Target, a 4,5-dioxygenase from Vibrionaceae: MQLNENRQYPQNLHHHYHAHVYFDSSSAAFAQQLRESIHHQLGVEIGRFHRKKVGPHTMWSYQILFQKNNFDTVVNWLELQRKHLSILIHGVTGDDYLDHTDNAYWLGESVELDLSAFTASPKMT

Starting minibinder: MTEAEEERAYDIAYDAFMEMKEKQGGPPPVDEAREEALKVLLEVLPEEEALYIWSLLVQDQYENL

Backbone model:
Amino acid sequence: MQLNENRQYPQNLHHHYHAHVYFDSSSAAFAQQLRESIHHQLGVEIGRFHRKKVGPHTMWSYQILFQKNNFDTVVNWLELQRKHLSILIHGVTGDDYLDHTDNAYWLGESVELDLSAFTASPKMT
Amino acid sequence: MTEAEEERAYDIAYDAFMEMKEKQGGPPPVDEAREEALKVLLEVLPEEEALYIWSLLVQDQYENL
Repeated sequence: MQLNENRQYPQNLHHHYHAHVYFDSSSAAFAQQLRESIHHQLGVEIGRFHRKKVGPHTMWSYQILFQKNNFDTVVNWLELQRKHLSILIHGVTGDDYLDHTDNAYWLGESVELDLSAFTASPKMT
Repeated sequence: MTEAEEERAYDIAYDAFMEMKEKQGGPPPVDEAREEALKVLLEVLPEEEALYIWSLLVQDQYENL
């Protein structure tokens, strides 16, 4: 079942990106420390610290906004610093379903997403 | 509003939003869930406070994709 392909690694194919750092009650303290480090060391825009499921995210999370010109810096830093936390990285292209499927990459274990709001379209596949 | 009051109002709106989203049983327009959340907030808060809490919920749900 193991493929020798690197399609799961983040690729810098888009102009705008979000990352979502996932956590739960047991990892919230580290997730908050990581959020402070992201702010101070990367200087990227960071959303609210959610202790609720929001949007497609089925764990607690916060969002990071970044761009093509700092993709490598942000992604590499996150991989080195995230420890056990899962991080979704996805393009922001205007197609929310595609952004959370084909335009999505995972650092760490993937988290099941609730795509129901995006899949109202009959083209859902 | 106090922080505790804001959190309770947010929870009321959140529950209404999530219930409407689930009730559609499929891919509903996000607008209906947003509208239901605002409707329930207006039942328990003055308009200015309801719109503030509603804007937080909408931001959290719509801008964290």

The site combined target loop residues from Arg48 to His57, strand residues including His20, Gln63 and His90, and a stretch from Asp114 to Thr119. In the starting binder, helix 1 placed Tyr10, Asp11 and Tyr14 around target Lys52, and Lys21 beside target Asp114. Helix 3 met the Arg48–His57 segment, and the C-terminal Leu65 lay among target histidines. All structures and binding effects described here came from a predictive model, with no laboratory testing.

## Variant 1

Tyr14→Pro + Asp60→Glu likely disfavored complex formation strongly relative to the starting design. The model could not place this binder reliably. Tyr14 had rested against target Lys52 and Lys53 and hydrogen-bonded to the Lys53 backbone, while Asp60 had formed a salt bridge with target Arg48. Glutamate kept the charge, so a proline that removed the aromatic ring and strained helix 1 was the likelier, though unproven, cause.

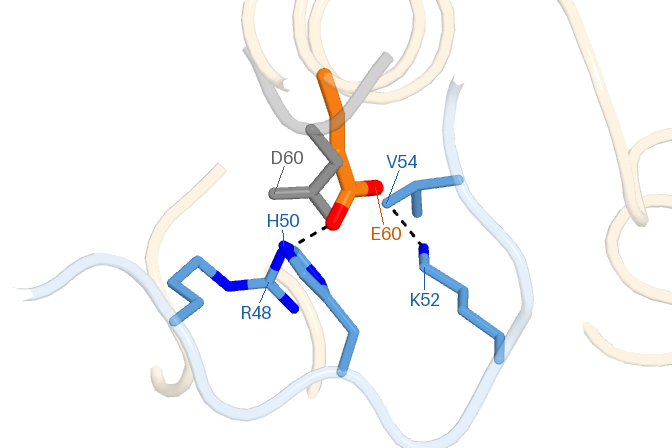
Asp60→Glu near target Arg48, His50 and Val54, with the old side chain gray, the new one orange and target residues blue. Throughout, dashed lines are the polar contacts of just the one model drawn; the discussion ignores those that don't recur across predictions.

## Variant 2

Judged against the starting design, Tyr14→Ser + Lys21→Leu + Leu65→Thr conferred greatly diminished predicted binding. No dependable complex emerged. The replacements removed the ring beside target Lys52, the positive charge paired with target Asp114, and much of the nonpolar surface against target Phe118. Any of these losses could have mattered.

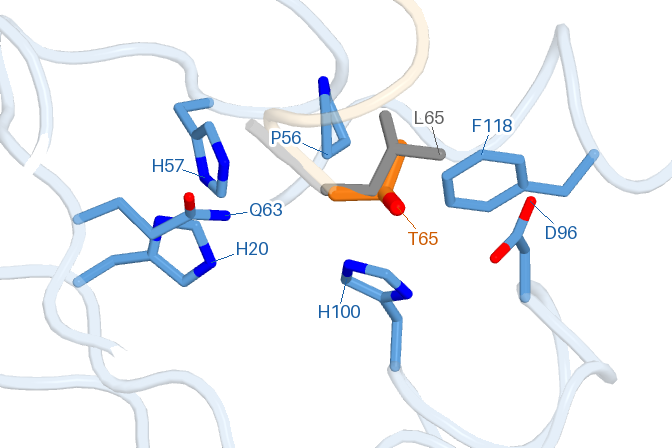
Leu65→Thr among target His20, Pro56, His57, His100 and Phe118.

## Variant 3

Gly26→Lys gave what was likely a better binder than the starting design. The loop glycine had only grazed target Ser116, whereas lysine lay against it. Binder Pro27 shifted from target Thr119 to Ala117, binder Asp60 gained contact with target Val54, and the backbone of binder Asn64 traded target His57 for Gln63 as its hydrogen-bond partner. The benefit may have come from this resettling as much as from the lysine itself. This became the best design so far.

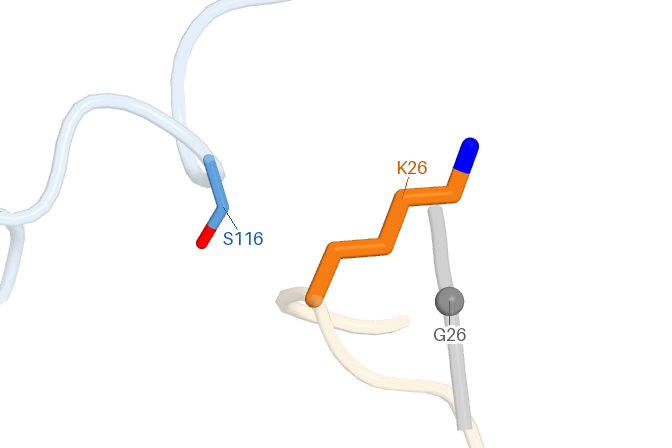
Gly26→Lys beside target Ser116, with the old binder superposed on the new pose.

## Variant 4

The Ser55→Gln variant was expected to bind much less avidly than the best design so far. Neither residue at this helix 3 position touched the target consistently. A hydrogen bond from the backbone of binder Leu65 to target His57 disappeared, but the contacts did not really explain so large a drop.

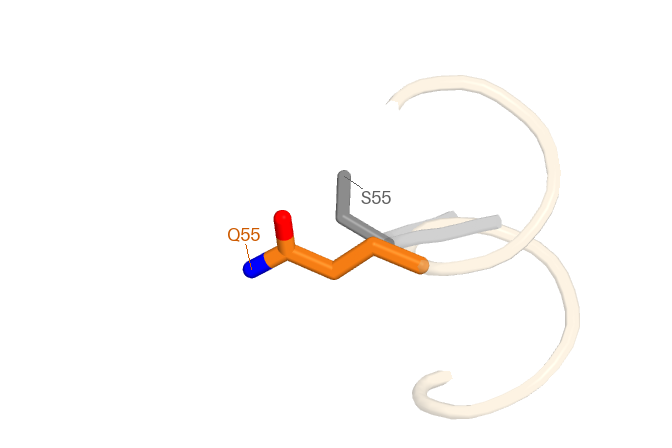
Ser55→Gln, with no target residue near enough to be drawn.

## Variant 5

Asp11→Thr + Tyr14→Trp sharply reduced predicted binding. The binder's position became uncertain. Both replacements bordered target Lys52: one removed a salt bridge to it, and the other enlarged the ring lying against it. Their separate effects could not be told apart.

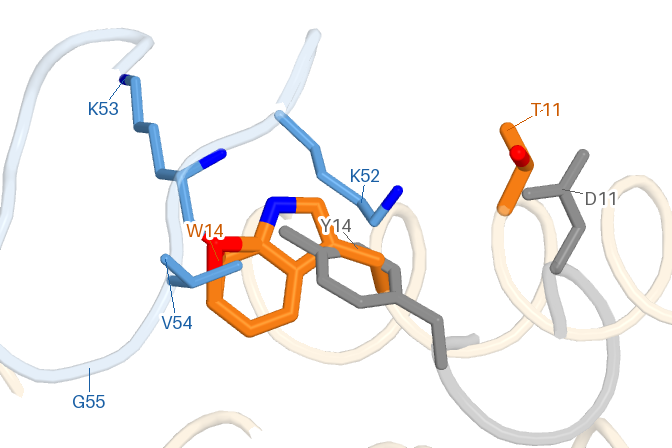
Tyr14→Trp and Asp11→Thr beside target Lys52, Lys53, Val54 and Gly55.

## Variant 6

Tyr14→Val + Pro27→Ala + Asn64→Gln likely made complex formation far less favorable. The prediction settled on no trustworthy arrangement. Valine could not supply the tyrosine's hydrogen bond to target Lys53, alanine loosened a loop that had leaned on target Ser116 and Ala117, and glutamine lengthened the side chain against target Gln63. The loss may have been cumulative.

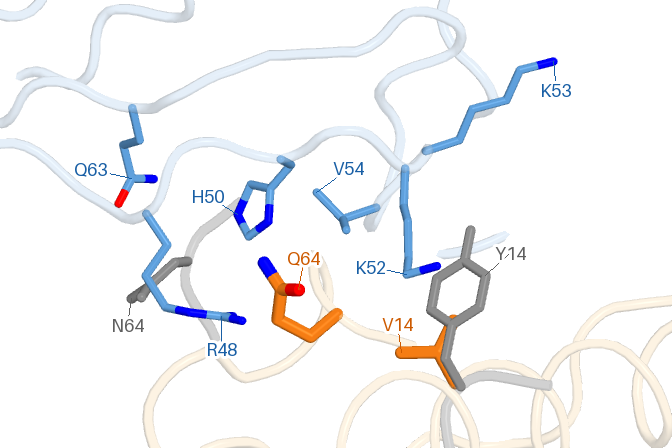
Asn64→Gln and Tyr14→Val near target Gln63, Lys52 and Lys53, with the variant superposed on the earlier design's pose.

## Variant 7

Against the best design so far, Tyr14→Trp + Lys21→Glu + Gln61→Phe conferred much weaker modelled binding. No reliable pose was found. Glu21 put a negative charge where lysine had paired with target Asp114, a plausible source of repulsion. Phe61 added bulk where glutamine had touched target Val54 and hydrogen-bonded to the Gly55 backbone. Neither could be separated from the tryptophan.

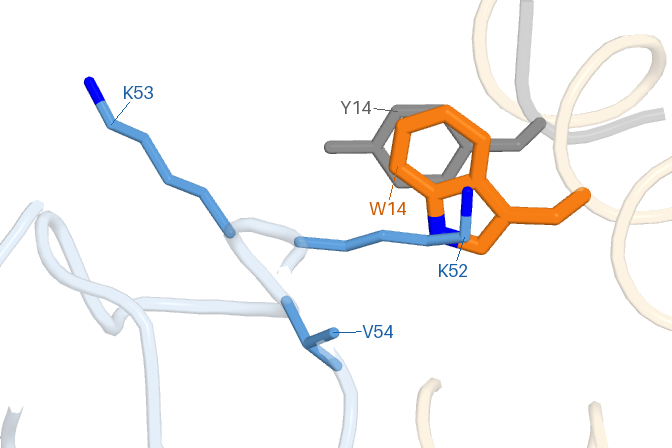
Tyr14→Trp next to target Lys52, Lys53 and Val54.

## Variant 8

Tyr14→Trp + Glu35→Ala yielded what was likely a far poorer binder than the best design so far. Again the complex could not be modelled with confidence. Glu35, in helix 2, had made no lasting target contact. That suggested tryptophan fitted badly beside target Lys52 in this background, although an effect of alanine on the binder's fold remained possible.

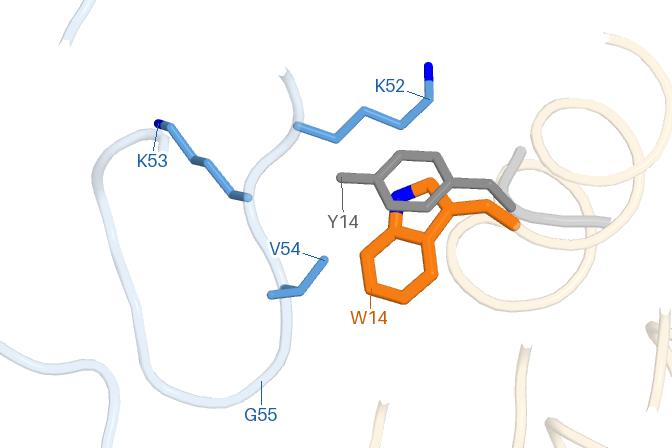
Tyr14→Trp near target Lys52 through Gly55, with the variant overlaid on the earlier design's pose.

## Variant 9

The Asp11→Thr + Gln61→Met variant was predicted to bind more avidly than the best design so far. Thr11 hydrogen-bonded to target Lys52 and nestled against it, while binder Glu7 took over the salt bridge. Met61 kept the contact with target Val54, a suitable partner for a flexible nonpolar chain. It lost glutamine's hydrogen bond to target Gly55, but the backbone of binder Asp60 now made one instead. Binder Asp31 also reached target Met124.

New partners thus appeared to cover both lost interactions, though neither replacement could be credited alone. Both were carried forward with Lys26.

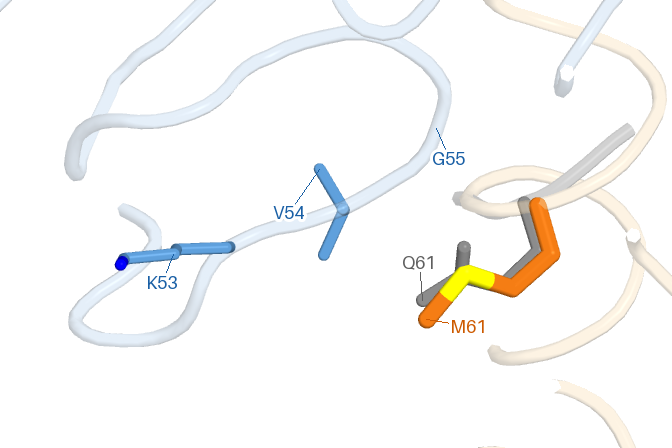
Gln61→Met beside target Lys53, Val54 and Gly55.

## Variant 10

Tyr14→Trp + Leu51→Glu + Glu63→Ile boosted predicted binding. Trp14 lay against target Lys52 and kept the hydrogen bond to the Lys53 backbone, though it lost tyrosine's packing against Lys53. An indole suits this role, offering a broad face for a lysine chain and an NH donor. Positions 51 and 63 in helix 3 had no persistent target contact before or after. Binder Asn64 gained a hydrogen bond to target Gln63, and binder Asp31 left target Met124.

Tryptophan had appeared in three much poorer variants, once together with Thr11, so its fit probably depended on Met61, Glu51 or Ile63. The contacts did not reveal which replacement drove the gain. All three were kept in the new best design so far.

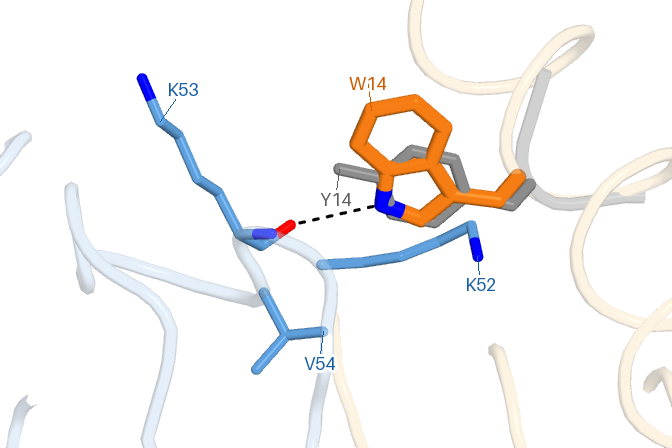
Tyr14→Trp against target Lys52, Lys53 and Val54.

## Variant 11

Lys21→Phe likely disfavored complex formation. The salt bridge with target Asp114 was lost, and the ring merely brushed Asp114, Ser116 and Ala117. Binder Asp60 and Asn64 also lost their hydrogen bonds to target Gly55 and Gln63, and binder Pro27 slipped off target Ser116. New contacts from binder Lys26 to target Thr119 and binder Leu65 to target Asp96 apparently did not compensate. As a lone replacement, this argued for a positive charge at position 21.

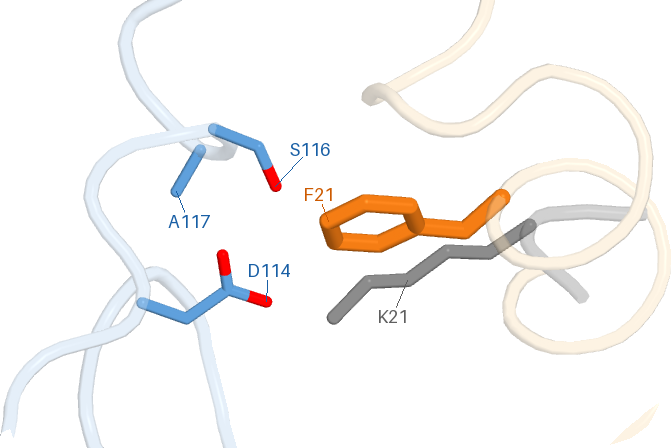
Lys21→Phe near target Asp114, Ser116 and Ala117.

## Variant 12

Compared with the best design so far, Asp60→Pro conferred severely diminished predicted binding. The model found no convincing complex. Asp60 had paired with target Arg48, touched Val54 and joined the Gly55 backbone through its own. Proline lacks both the charge and a backbone NH, and probably distorted helix 3 as well.

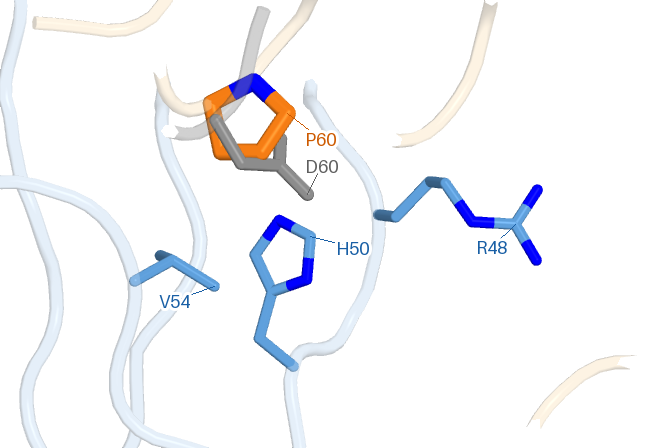
Asp60→Pro near target Arg48, His50 and Val54.

## Variant 13

Trp14→Leu + Lys26→Leu + Asn64→Ala made what was likely a much poorer binder than the best design so far. Its placement was unresolved. Leu14 and Ala64 had no side-chain groups to maintain the hydrogen bonds to target Lys53 and Gln63. Lys26 had by then only skimmed target Ser116 and Thr119, so those lost bonds seemed the likelier explanation.

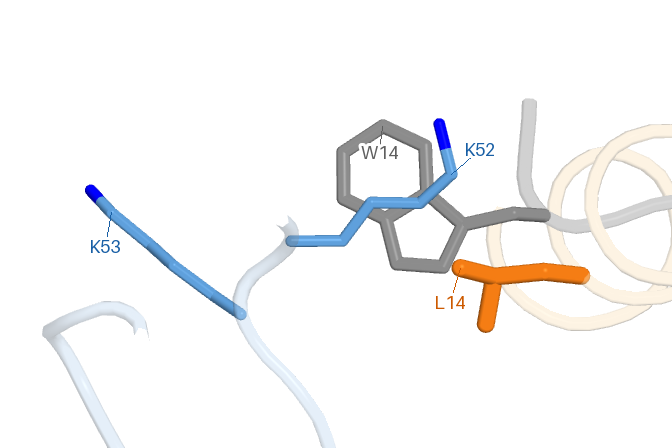
Trp14→Leu beside target Lys52 and Lys53.

## Variant 14

The Leu65→Asp variant was expected to bind far less avidly than the best design so far. Much of the local geometry survived. The backbone still hydrogen-bonded to target His20 and His100, with His90 replacing His57, and the residue still touched Pro56 and Phe118. It also touched His100, and binder Asp60 gained contact with target His50. However, the new carboxylate sat close to target Asp96. Charge repulsion and the loss of a nonpolar side chain probably outweighed the retained contacts.

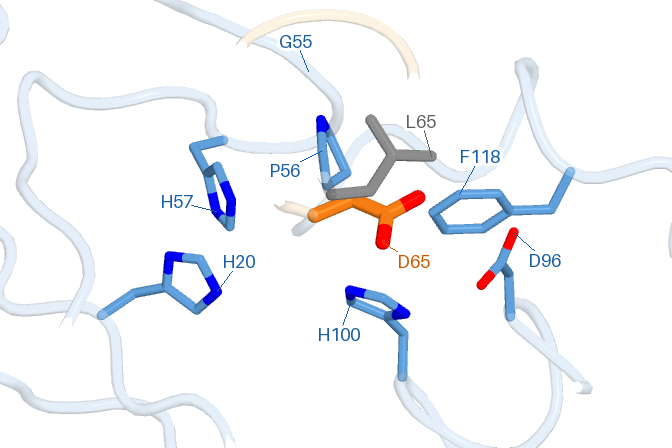
Leu65→Asp among target His20, Pro56, His57, Asp96, His100 and Phe118.

## Variant 15

Tyr10→Gln + Asp31→Asn + Leu65→Glu greatly reduced modelled binding. No credible pose remained. Gln10 removed a ring from target Lys52, while Asp31 in helix 2 had lacked a stable target contact. Glu65 may have repeated the repulsion from target Asp96, although this variant did not isolate it.

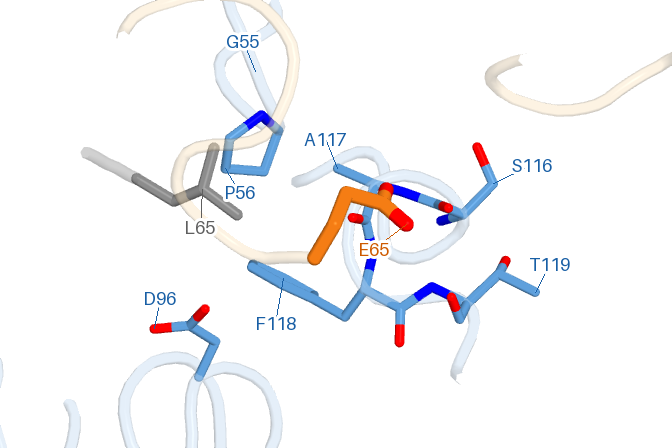
Leu65→Glu near target Pro56, Asp96 and Phe118, with the variant superposed on the earlier design's pose.

## Variant 16

Tyr10→Ile + Lys26→Gln + Asn64→Arg likely worked heavily against complex formation. The binder could not be positioned with any certainty. Isoleucine removed the flat ring against target Lys52, and glutamine altered a loop residue with only light target contact. Arginine put a long, charged chain where asparagine had hydrogen-bonded to target Gln63, perhaps too near target Arg48. Their individual shares were unknown.

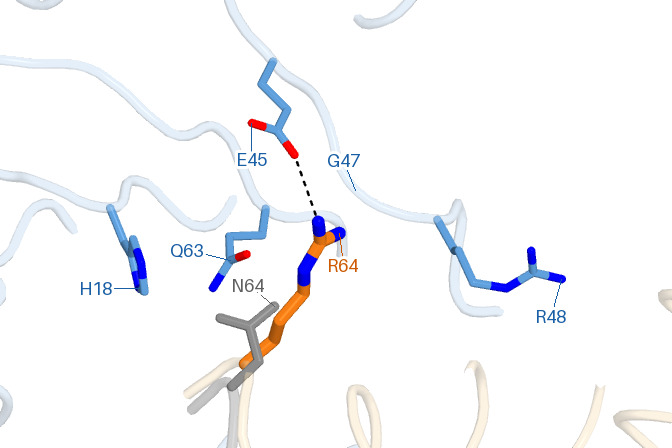
Asn64→Arg near target His18, Glu45, Arg48 and Gln63.

## The best design overall

Variant 10 was the best design, with a confidently modelled interface and far better predicted binding than the start. It carried Asp11→Thr + Tyr14→Trp + Gly26→Lys + Leu51→Glu + Gln61→Met + Glu63→Ile.

Final sequence: MTEAEEERAYTIAWDAFMEMKEKQGKPPPVDEAREEALKVLLEVLPEEEAEYIWSLLVQDMYINL

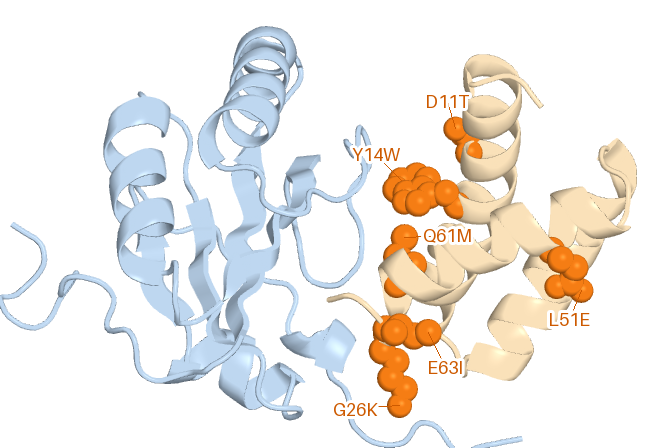
The final complex, with the target pale blue, the binder pale orange and side chains that differ from the start as orange spheres.

## What the predictions favored

On helix 1, the predictions favored surrounding target Lys52 with an acid at binder position 7, an aromatic ring at 10 and a small polar residue at 11. Position 14 called for an aromatic hydrogen-bond donor reaching the target Lys53 backbone: tyrosine, or tryptophan in a suitable background. Position 21 was best positively charged, opposite target Asp114. In the following loop, lysine was preferred to glycine at 26, with Pro27 resting on target Ser116 and Ala117.

On helix 3, the favored arrangement set Leu56 and an acidic Asp60 against target Arg48, and a flexible nonpolar Met61 against target Val54. In the tail, Asn64 hydrogen-bonded to target Gln63. Leu65 offered its backbone to the target histidines and its nonpolar side chain to Pro56 and Phe118.

The clearest things to avoid were proline at 60, an acid at 65, phenylalanine in place of the charge at 21, and glutamine at 55, even though that position lay off the interface. Every variant with a nonaromatic residue at 10 or 14, or a replacement at 64, also fared much worse in the predictions, but always alongside other changes.